# An antibody Fv against a bacterial DUF2442 domain

The binder covered a surface of strands, loops and short helices on a bacterial DUF2442 domain-containing protein, where acidic side chains lay among aromatic rings and prolines. Every structure and binding outcome here came from computational prediction, not measurement.

Target: MNTAFDNISIIEVSFPKDKIEVTLSDGRSVAVPLSWFPKLSQAPDKELHLFEISPKGYGIHWPKLDEDISIKSFI

Starting Fv: VH: EVQLVESGGGLVQPGGSLRLSCAASGFTFGDYWMSWVRQAPGKGLEWVSVIWTAGSTKYADSVKGRFTISRHNSKNTLYLQMNSLRAEDTAVYYCARVDDGLDVWGQGTTVTVSS VL: DIVMTQSPSFLSASVGDRVTITCRASQGIDIFYLAWYQQKPGKAPKLLIYAASSLQSGVPSRFSGSGSGTEFTLTISSLQPEDFATYYCQQHLSSKPWTFGQGTKLEIK

Computed backbone of the complex, before any changes:
């Protein structure tokens, strides 16, 4: 069964005021409160920006913060 | 054609050291996370380590403090430095590319730790 | 660590049978972090399924994956002689050490 995730990926991540925002491959930009993710909201700004988007764009990973966020959090 | 080729395996005494190499070709090496996985004779798969594109690393508890994963992106090469080797480190060591799972594997290189 | 437990550890089945292998995780895993591998004797493992249910390129359509949370399954809809192998599930959450299931050895009768 197809899901909304089969053909949509995260291509860009940014941190507008108190939020995390992703740009999706279908052209949408989606922002959610950073406070949904306590490890991120409490992180030093330098460590917050040390993330990697998975190769197929399904998730965002912070190796130093031990946090994983999947595309599911944004759609 | 995407390809990973391991080298550097061999026979080594307990307490010794060995450095494995993995040559990558057919893809943009610097864009992918890379991993080492090992398999002891007759046993299942055991993850060893992963390295992210920016150089962050994680290790299995069984090798932490003894093994060091590294990469040289301009040489398209992944490394595993293995120190303080033990008999239980005897295995085939696989290099693997990470792309929502381990989508490309090398043929493996055999490490034997024996007196 | 997230412990991955496969059931059964050993399976014997006939050509044409429907085969199901179960993988249970010690805690919930988002589907994107669950993969299945096939390994034939003397060979490197081969990725079959990624993201719990997505079929890797070049893998026959008789293979399928499903599940969510703590329980995932690999199904072979009609077993073929070349499917004699050992199968592994794996979680690869970057926030945890990565772990494989203990493996399921499939023999064809």
């Amino acid at each position: 069964m197809n899901t909304a995730f089969d053909n949509i990926s995260i291509i860009e991540v940014s941190f507008p005021k108190d939020k995390i925002e992703v740009t999706l491959s279908d052209g949408r930009s989606v922002a959610v409160p950073l406070s949904w993710f306590p490890k991120l909201s409490q992180a030093p700004d330098k460590e917050l920006h040390l993330f990697e988007i998975s190769p197929k764009g399904y998730g965002i990973h912070w190796p130093k913060l031990d946090e994983d966020i999947s595309i599911k959090s944004f759609i | 054609e995407v390809q990973l080729v391991e080298s550097g395996g061999g026979l080594v005494q307990p307490g010794g050291s060995l450095r494995l190499s993995c040559a990558a070709s057919g893809f943009t090496f610097g864009d992918y996370w890379m991993s080492w996985v090992r398999q002891a004779p007759g046993k299942g798969l055991e993850w060893v380590s992963v390295i992210w594109t920016a150089g962050s690393t994680k290790y299995a508890d069984s090798v932490k403090g003894r093994f060091t994963i590294s990469r040289h992106n301009s040489k398209n090469t992944l490394y595993l430095q293995m120190n303080s080797l033990r008999a239980e480190d005897t295995a085939v060591y696989y290099c693997a590319r990470v792309d929502d799972g381990l989508d490309v594997w090398g043929q493996g290189t055999t490490v034997t730790v024996s007196s | 660590d997230i412990v991955m437990t496969q059931s059964p550890s050993f399976l014997s089945a006939s050509v044409g049978d429907r085969v199901t292998i179960t993988c249970r995780a010690s805690q919930g895993i988002d589907i994107f972090y669950l993969a299945w591998y096939q390994q034939k004797p003397g060979k490197a493992p081969k990725l079959l399924i990624y993201a719990a249910s997505s079929l890797q390129s070049g893998v026959p359509s008789r293979f399928s994956g499903s599940g969510s949370g703590t329980e995932f399954t690999l199904t072979i809809s009609s077993l073929q002689p070349e499917d004699f192998a050992t199968y592994y599930c794996q979680q690869h959450l970057s926030s945890k050490p990565w772990t494989f299931g203990q493996g399921t050895k499939l023999e064809i009768k």

Numbering ran sequentially along each chain, without an antibody scheme. Each trial modified the best design so far, called the parent.

## The aromatic contacts and their neighbours

Trial 1 checked heavy W33->K, light Y50->Q and light S94->R in silico; it looked like a downgrade. Heavy W33 had hydrogen-bonded to target E52 and rested on S54 and P55, light Y50 had touched target K56, and light S94 had met target H61 and D68. The variant had no reliable pose, so blame could not be assigned.

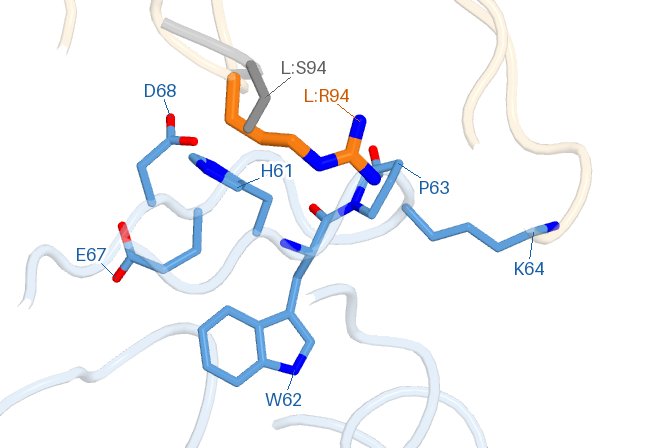
Light S94->R, overlaid on the parent's pose near target H61, E67 and D68, with the old side chain gray, the new orange and the target blue. Only one of the repeated predictions is pictured each time, with dashes for its possible hydrogen bonds; the text follows the consensus of the predictions, so the two can differ.

When heavy W52->L was introduced in trial 2, predicted binding was essentially unchanged. Leucine kept the contact with target E52 and lost that with P63, suggesting the large ring was dispensable. The parent was retained.

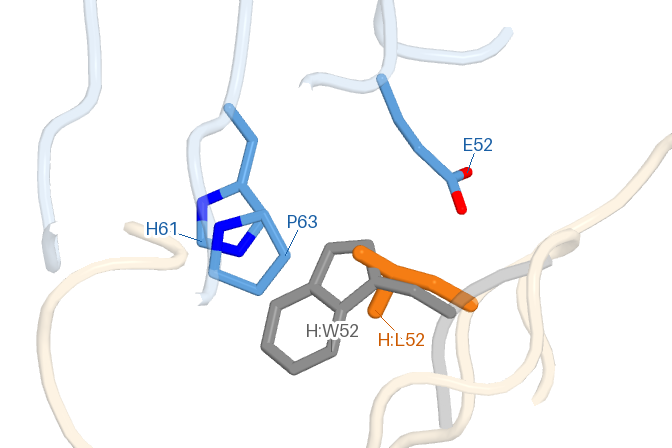
Heavy W52->L near target E52, H61 and P63.

Trial 3, heavy D100->G with light F32->S, had lower predicted affinity. Heavy D100 had lain against target K56 and Y58, and light F32 against target F5, Y58, S70 and I71. No dependable pose emerged, plausibly because the smaller residues left that largely hydrophobic patch uncovered.

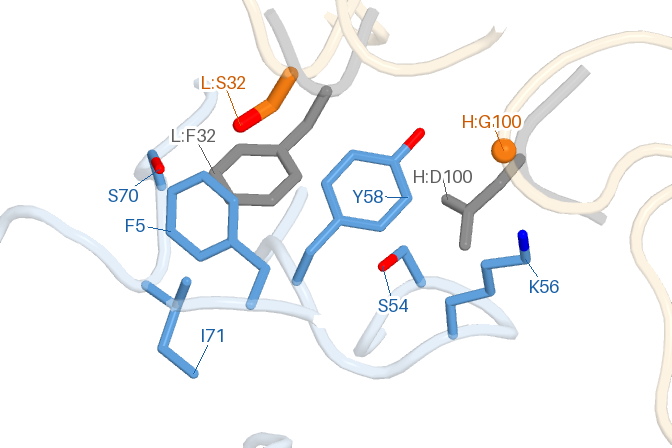
Light F32->S and heavy D100->G near target F5, K56, Y58 and I71.

Trial 4 logged heavy S56->K and light S94->Q, and predicted affinity worsened. The heavy serine had touched target P63; the light one had touched target H61 and bonded to D68 through the backbone. Longer side chains may have fitted poorly, though the variant's placement was too uncertain to tell.

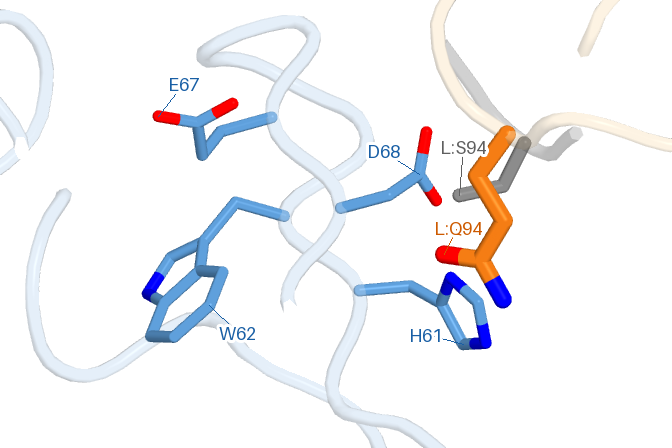
Light S94->Q, overlaid on the parent's pose near target H61, E67 and D68.

## The third loops and the surface around target Y58

With heavy W52->Y and D100->R in trial 5, the model appeared to bind more tightly. Heavy Y52 moved from target E52 and P63 to H61. Heavy R100 kept the contact with target Y58 and reached D6, forming a salt bridge and a hydrogen bond to its backbone. Reversing a charge near an acid made chemical sense, but neither change was isolated. This became the parent.

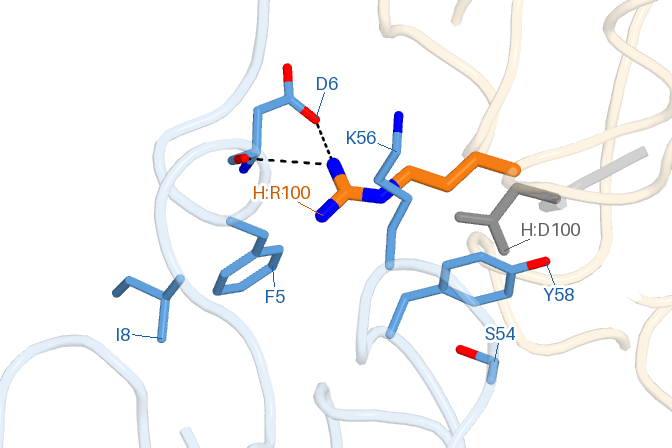
Heavy D100->R near target D6, K56 and Y58.

Trial 6 checked heavy S56->D and light S94->D; the prediction was a downgrade. Heavy D56 still touched target P63. Light D94 gained a hydrogen bond to target H61 but put negative charge beside D66 and D68, a repulsion that may have outweighed it.

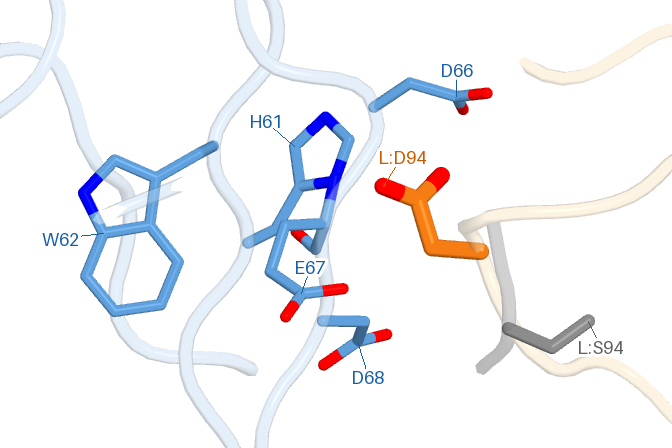
Light S94->D near target H61, D66 and D68.

When trial 7 introduced heavy D31->S, heavy W33->N and light L93->V, predicted binding weakened greatly, with no trustworthy pose. Heavy D31 had only grazed target P55, and light L93 had touched target Y58. Heavy W33 was the likeliest loss, since its indole both bonded to target E52 and covered S54, P55 and H61.

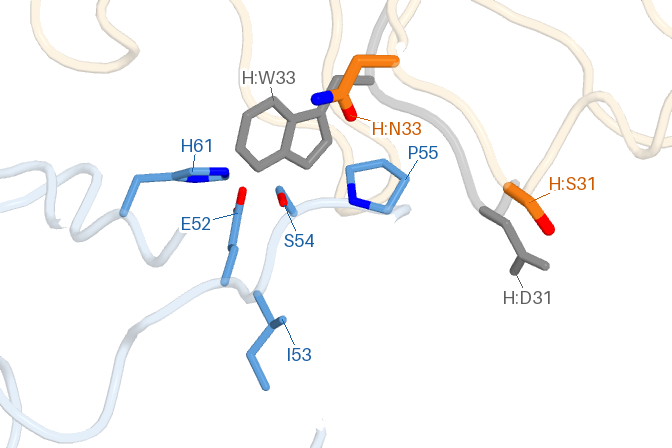
Heavy W33->N and D31->S near target E52, P55 and H61.

Trial 8 combined heavy D99->Y, light F32->N and light L93->W, and predicted affinity was far lower. Heavy D99 had formed a salt bridge with target K56, light F32 had spanned target F5 through K72, and light L93 had touched target Y58. Without a settled pose, crowding by the new rings could not be separated from loss of the phenylalanine.

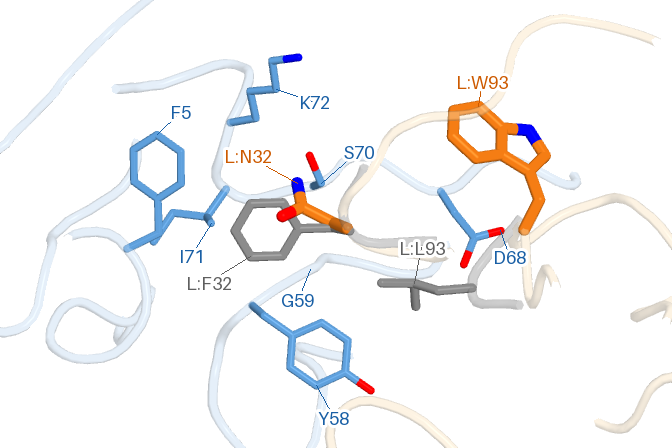
Light F32->N and L93->W, overlaid on the parent's pose near target F5, Y58 and I71.

Trial 9 logged heavy D99->S alone, and predicted affinity improved. Serine kept the backbone hydrogen bond to target Y58 while giving up the salt bridge to K56, and light-chain bonds to target N2 and D6 also disappeared. The contacts did not explain the gain; perhaps a small neutral residue cost less to bury. The change was carried forward.

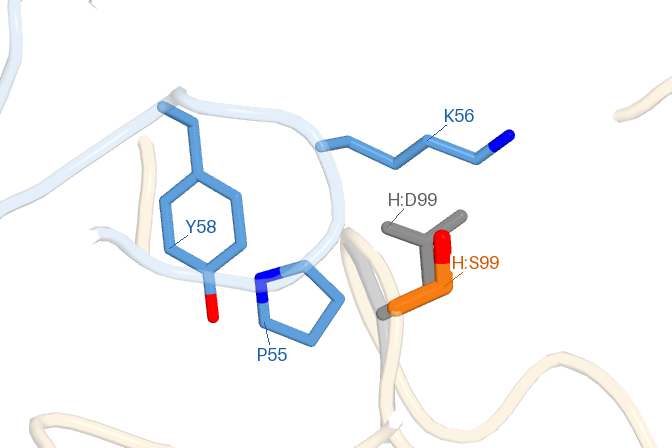
Heavy D99->S near target P55, K56 and Y58.

With heavy R100->I and light Y33->S in trial 10, the model appeared to bind less tightly. Isoleucine touched target K56 and Y58, as arginine had in this parent, where the D6 bridge was already absent. Light S33 lost the tyrosine's contacts with target Y58 and S70, the more visible cost, though the lost positive charge could also have mattered.

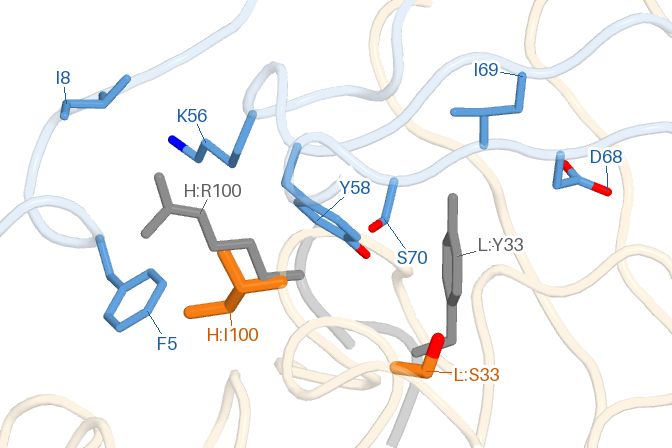
Heavy R100->I and light Y33->S near target K56, Y58 and S70.

## The second heavy loop and the interface rim

Trial 11 checked heavy G55->H, S56->Y and S99->H; it looked like a large computed downgrade. The original residues had, respectively, brushed target E52, touched P63 and bonded to Y58 through the backbone. Rings may have crowded these sites, but no convincing pose showed it.

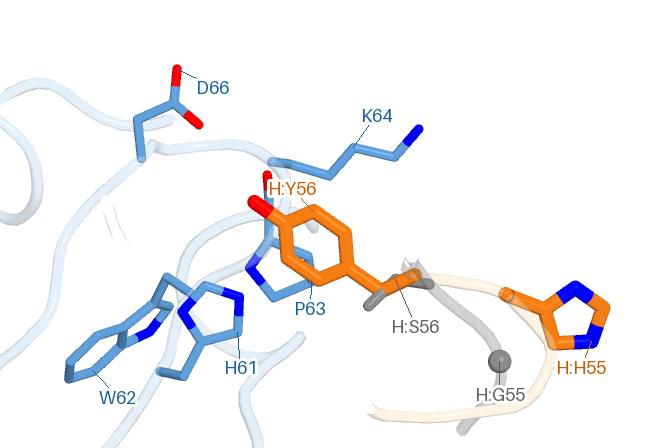
Heavy S56->Y and G55->H, overlaid on the parent's pose near target H61, P63 and D66.

When trial 12 introduced heavy A54->K, heavy V98->Y and light L93->N, predicted binding improved. Heavy K54 kept alanine's contacts with target E52 and added a hydrogen bond to the F51 backbone. Heavy Y98 rested on target P55, which valine had hardly reached, a familiar pairing of aromatic ring and proline. Light N93 touched target D68 as before. Elsewhere, heavy Y52 and light Y33 gained hydrogen bonds to target H61 and D68, respectively. All three changes entered the parent, their shares unresolved.

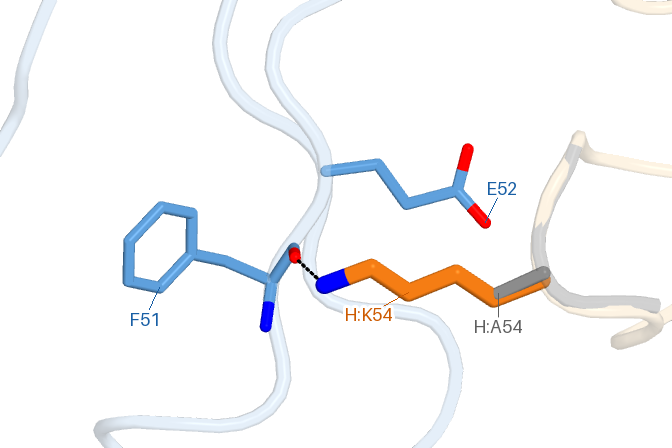
Heavy A54->K near target F51 and E52.

Trial 13, heavy Y32->D, Y52->S and Y98->W, had far lower predicted affinity. Heavy W98 stayed on target P55, but heavy D32 nearly lost it. Heavy S52 left target H61 to bond with E52, while heavy W33 and T53 lost their hydrogen bonds to that glutamate. Thinner packing and this disrupted network probably contributed.

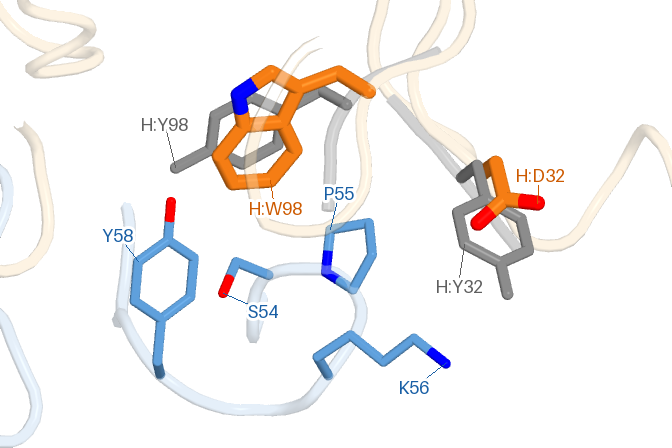
Heavy Y98->W and Y32->D near target S54, P55 and K56.

Trial 14 logged heavy K54->R and light Y50->H, and predicted affinity was maintained. Arginine reproduced lysine's contacts with target F51 and E52. Histidine stayed on target Y58 and added a hydrogen bond, without evident benefit. The parent was retained.

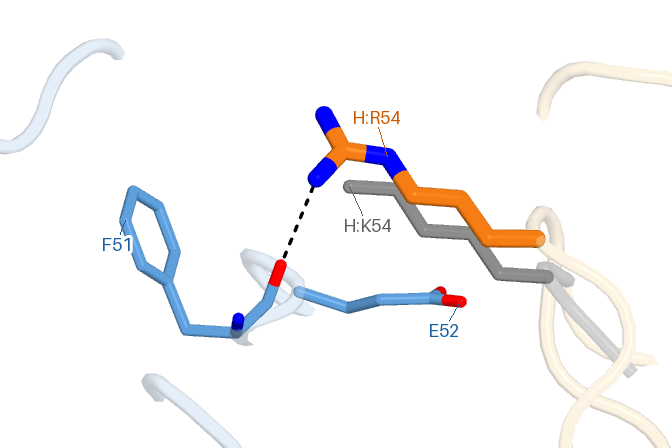
Heavy K54->R near target F51 and E52.

With heavy G30->D, light I29->V and light Y50->F in trial 15, the model appeared to bind more tightly. Neither heavy 30 nor light 29 held a lasting target contact, before or after. Light F50, a framework residue, lay on target Y58 as tyrosine had, and light I31 newly touched target F5. A subtle loop shift was possible, but the cause remained unclear. All three changes were kept.

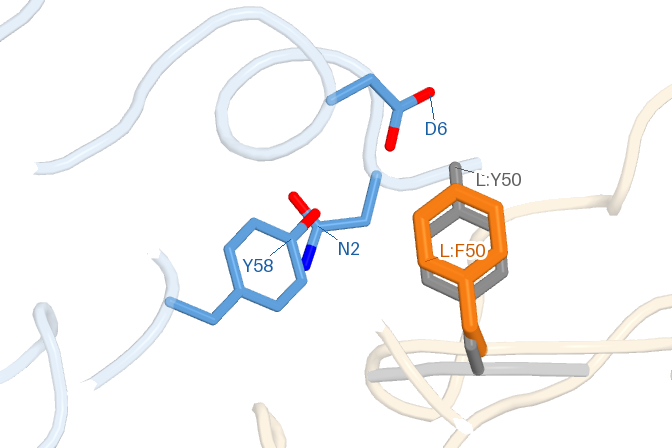
Light Y50->F near target N2, D6 and Y58.

## What this target wanted

The best design combined trials 5, 9, 12 and 15. It had a confidently modelled interface and was predicted to bind far better than the start.

Final Fv: VH: EVQLVESGGGLVQPGGSLRLSCAASGFTFDDYWMSWVRQAPGKGLEWVSVIYTKGSTKYADSVKGRFTISRHNSKNTLYLQMNSLRAEDTAVYYCARYSRGLDVWGQGTTVTVSS VL: DIVMTQSPSFLSASVGDRVTITCRASQGVDIFYLAWYQQKPGKAPKLLIFAASSLQSGVPSRFSGSGSGTEFTLTISSLQPEDFATYYCQQHNSSKPWTFGQGTKLEIK

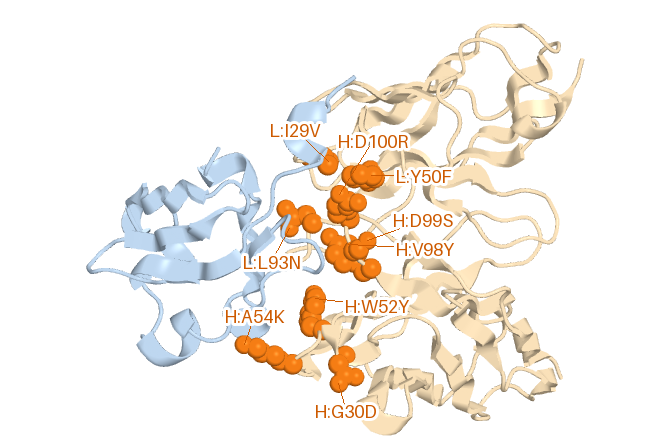
The final complex, with the target pale blue, the binder pale orange and changed side chains as orange spheres.

The predictions favored aromatic cover: heavy Y32, W33 and Y98 on target P55, heavy Y52 on target H61, light F32 across target F5, Y58 and I71, and light F50 on target Y58. They also favored hydrogen-bond donors facing the acids, with heavy W33 and T53 at target E52 and light Y33 at target D68. Long basic side chains suited heavy 54, beside target F51 and E52, and heavy 100, over target K56 and Y58, while heavy K58 paired with target D66.

Serine was favored at heavy 56, heavy 99 and light 94. The predictions argued against bulk at those sites, added negative charge near target D66 and D68, and small polar replacements for the central aromatics, although these warnings rested on grouped changes. An extra salt bridge or hydrogen bond did not by itself ensure better predicted binding.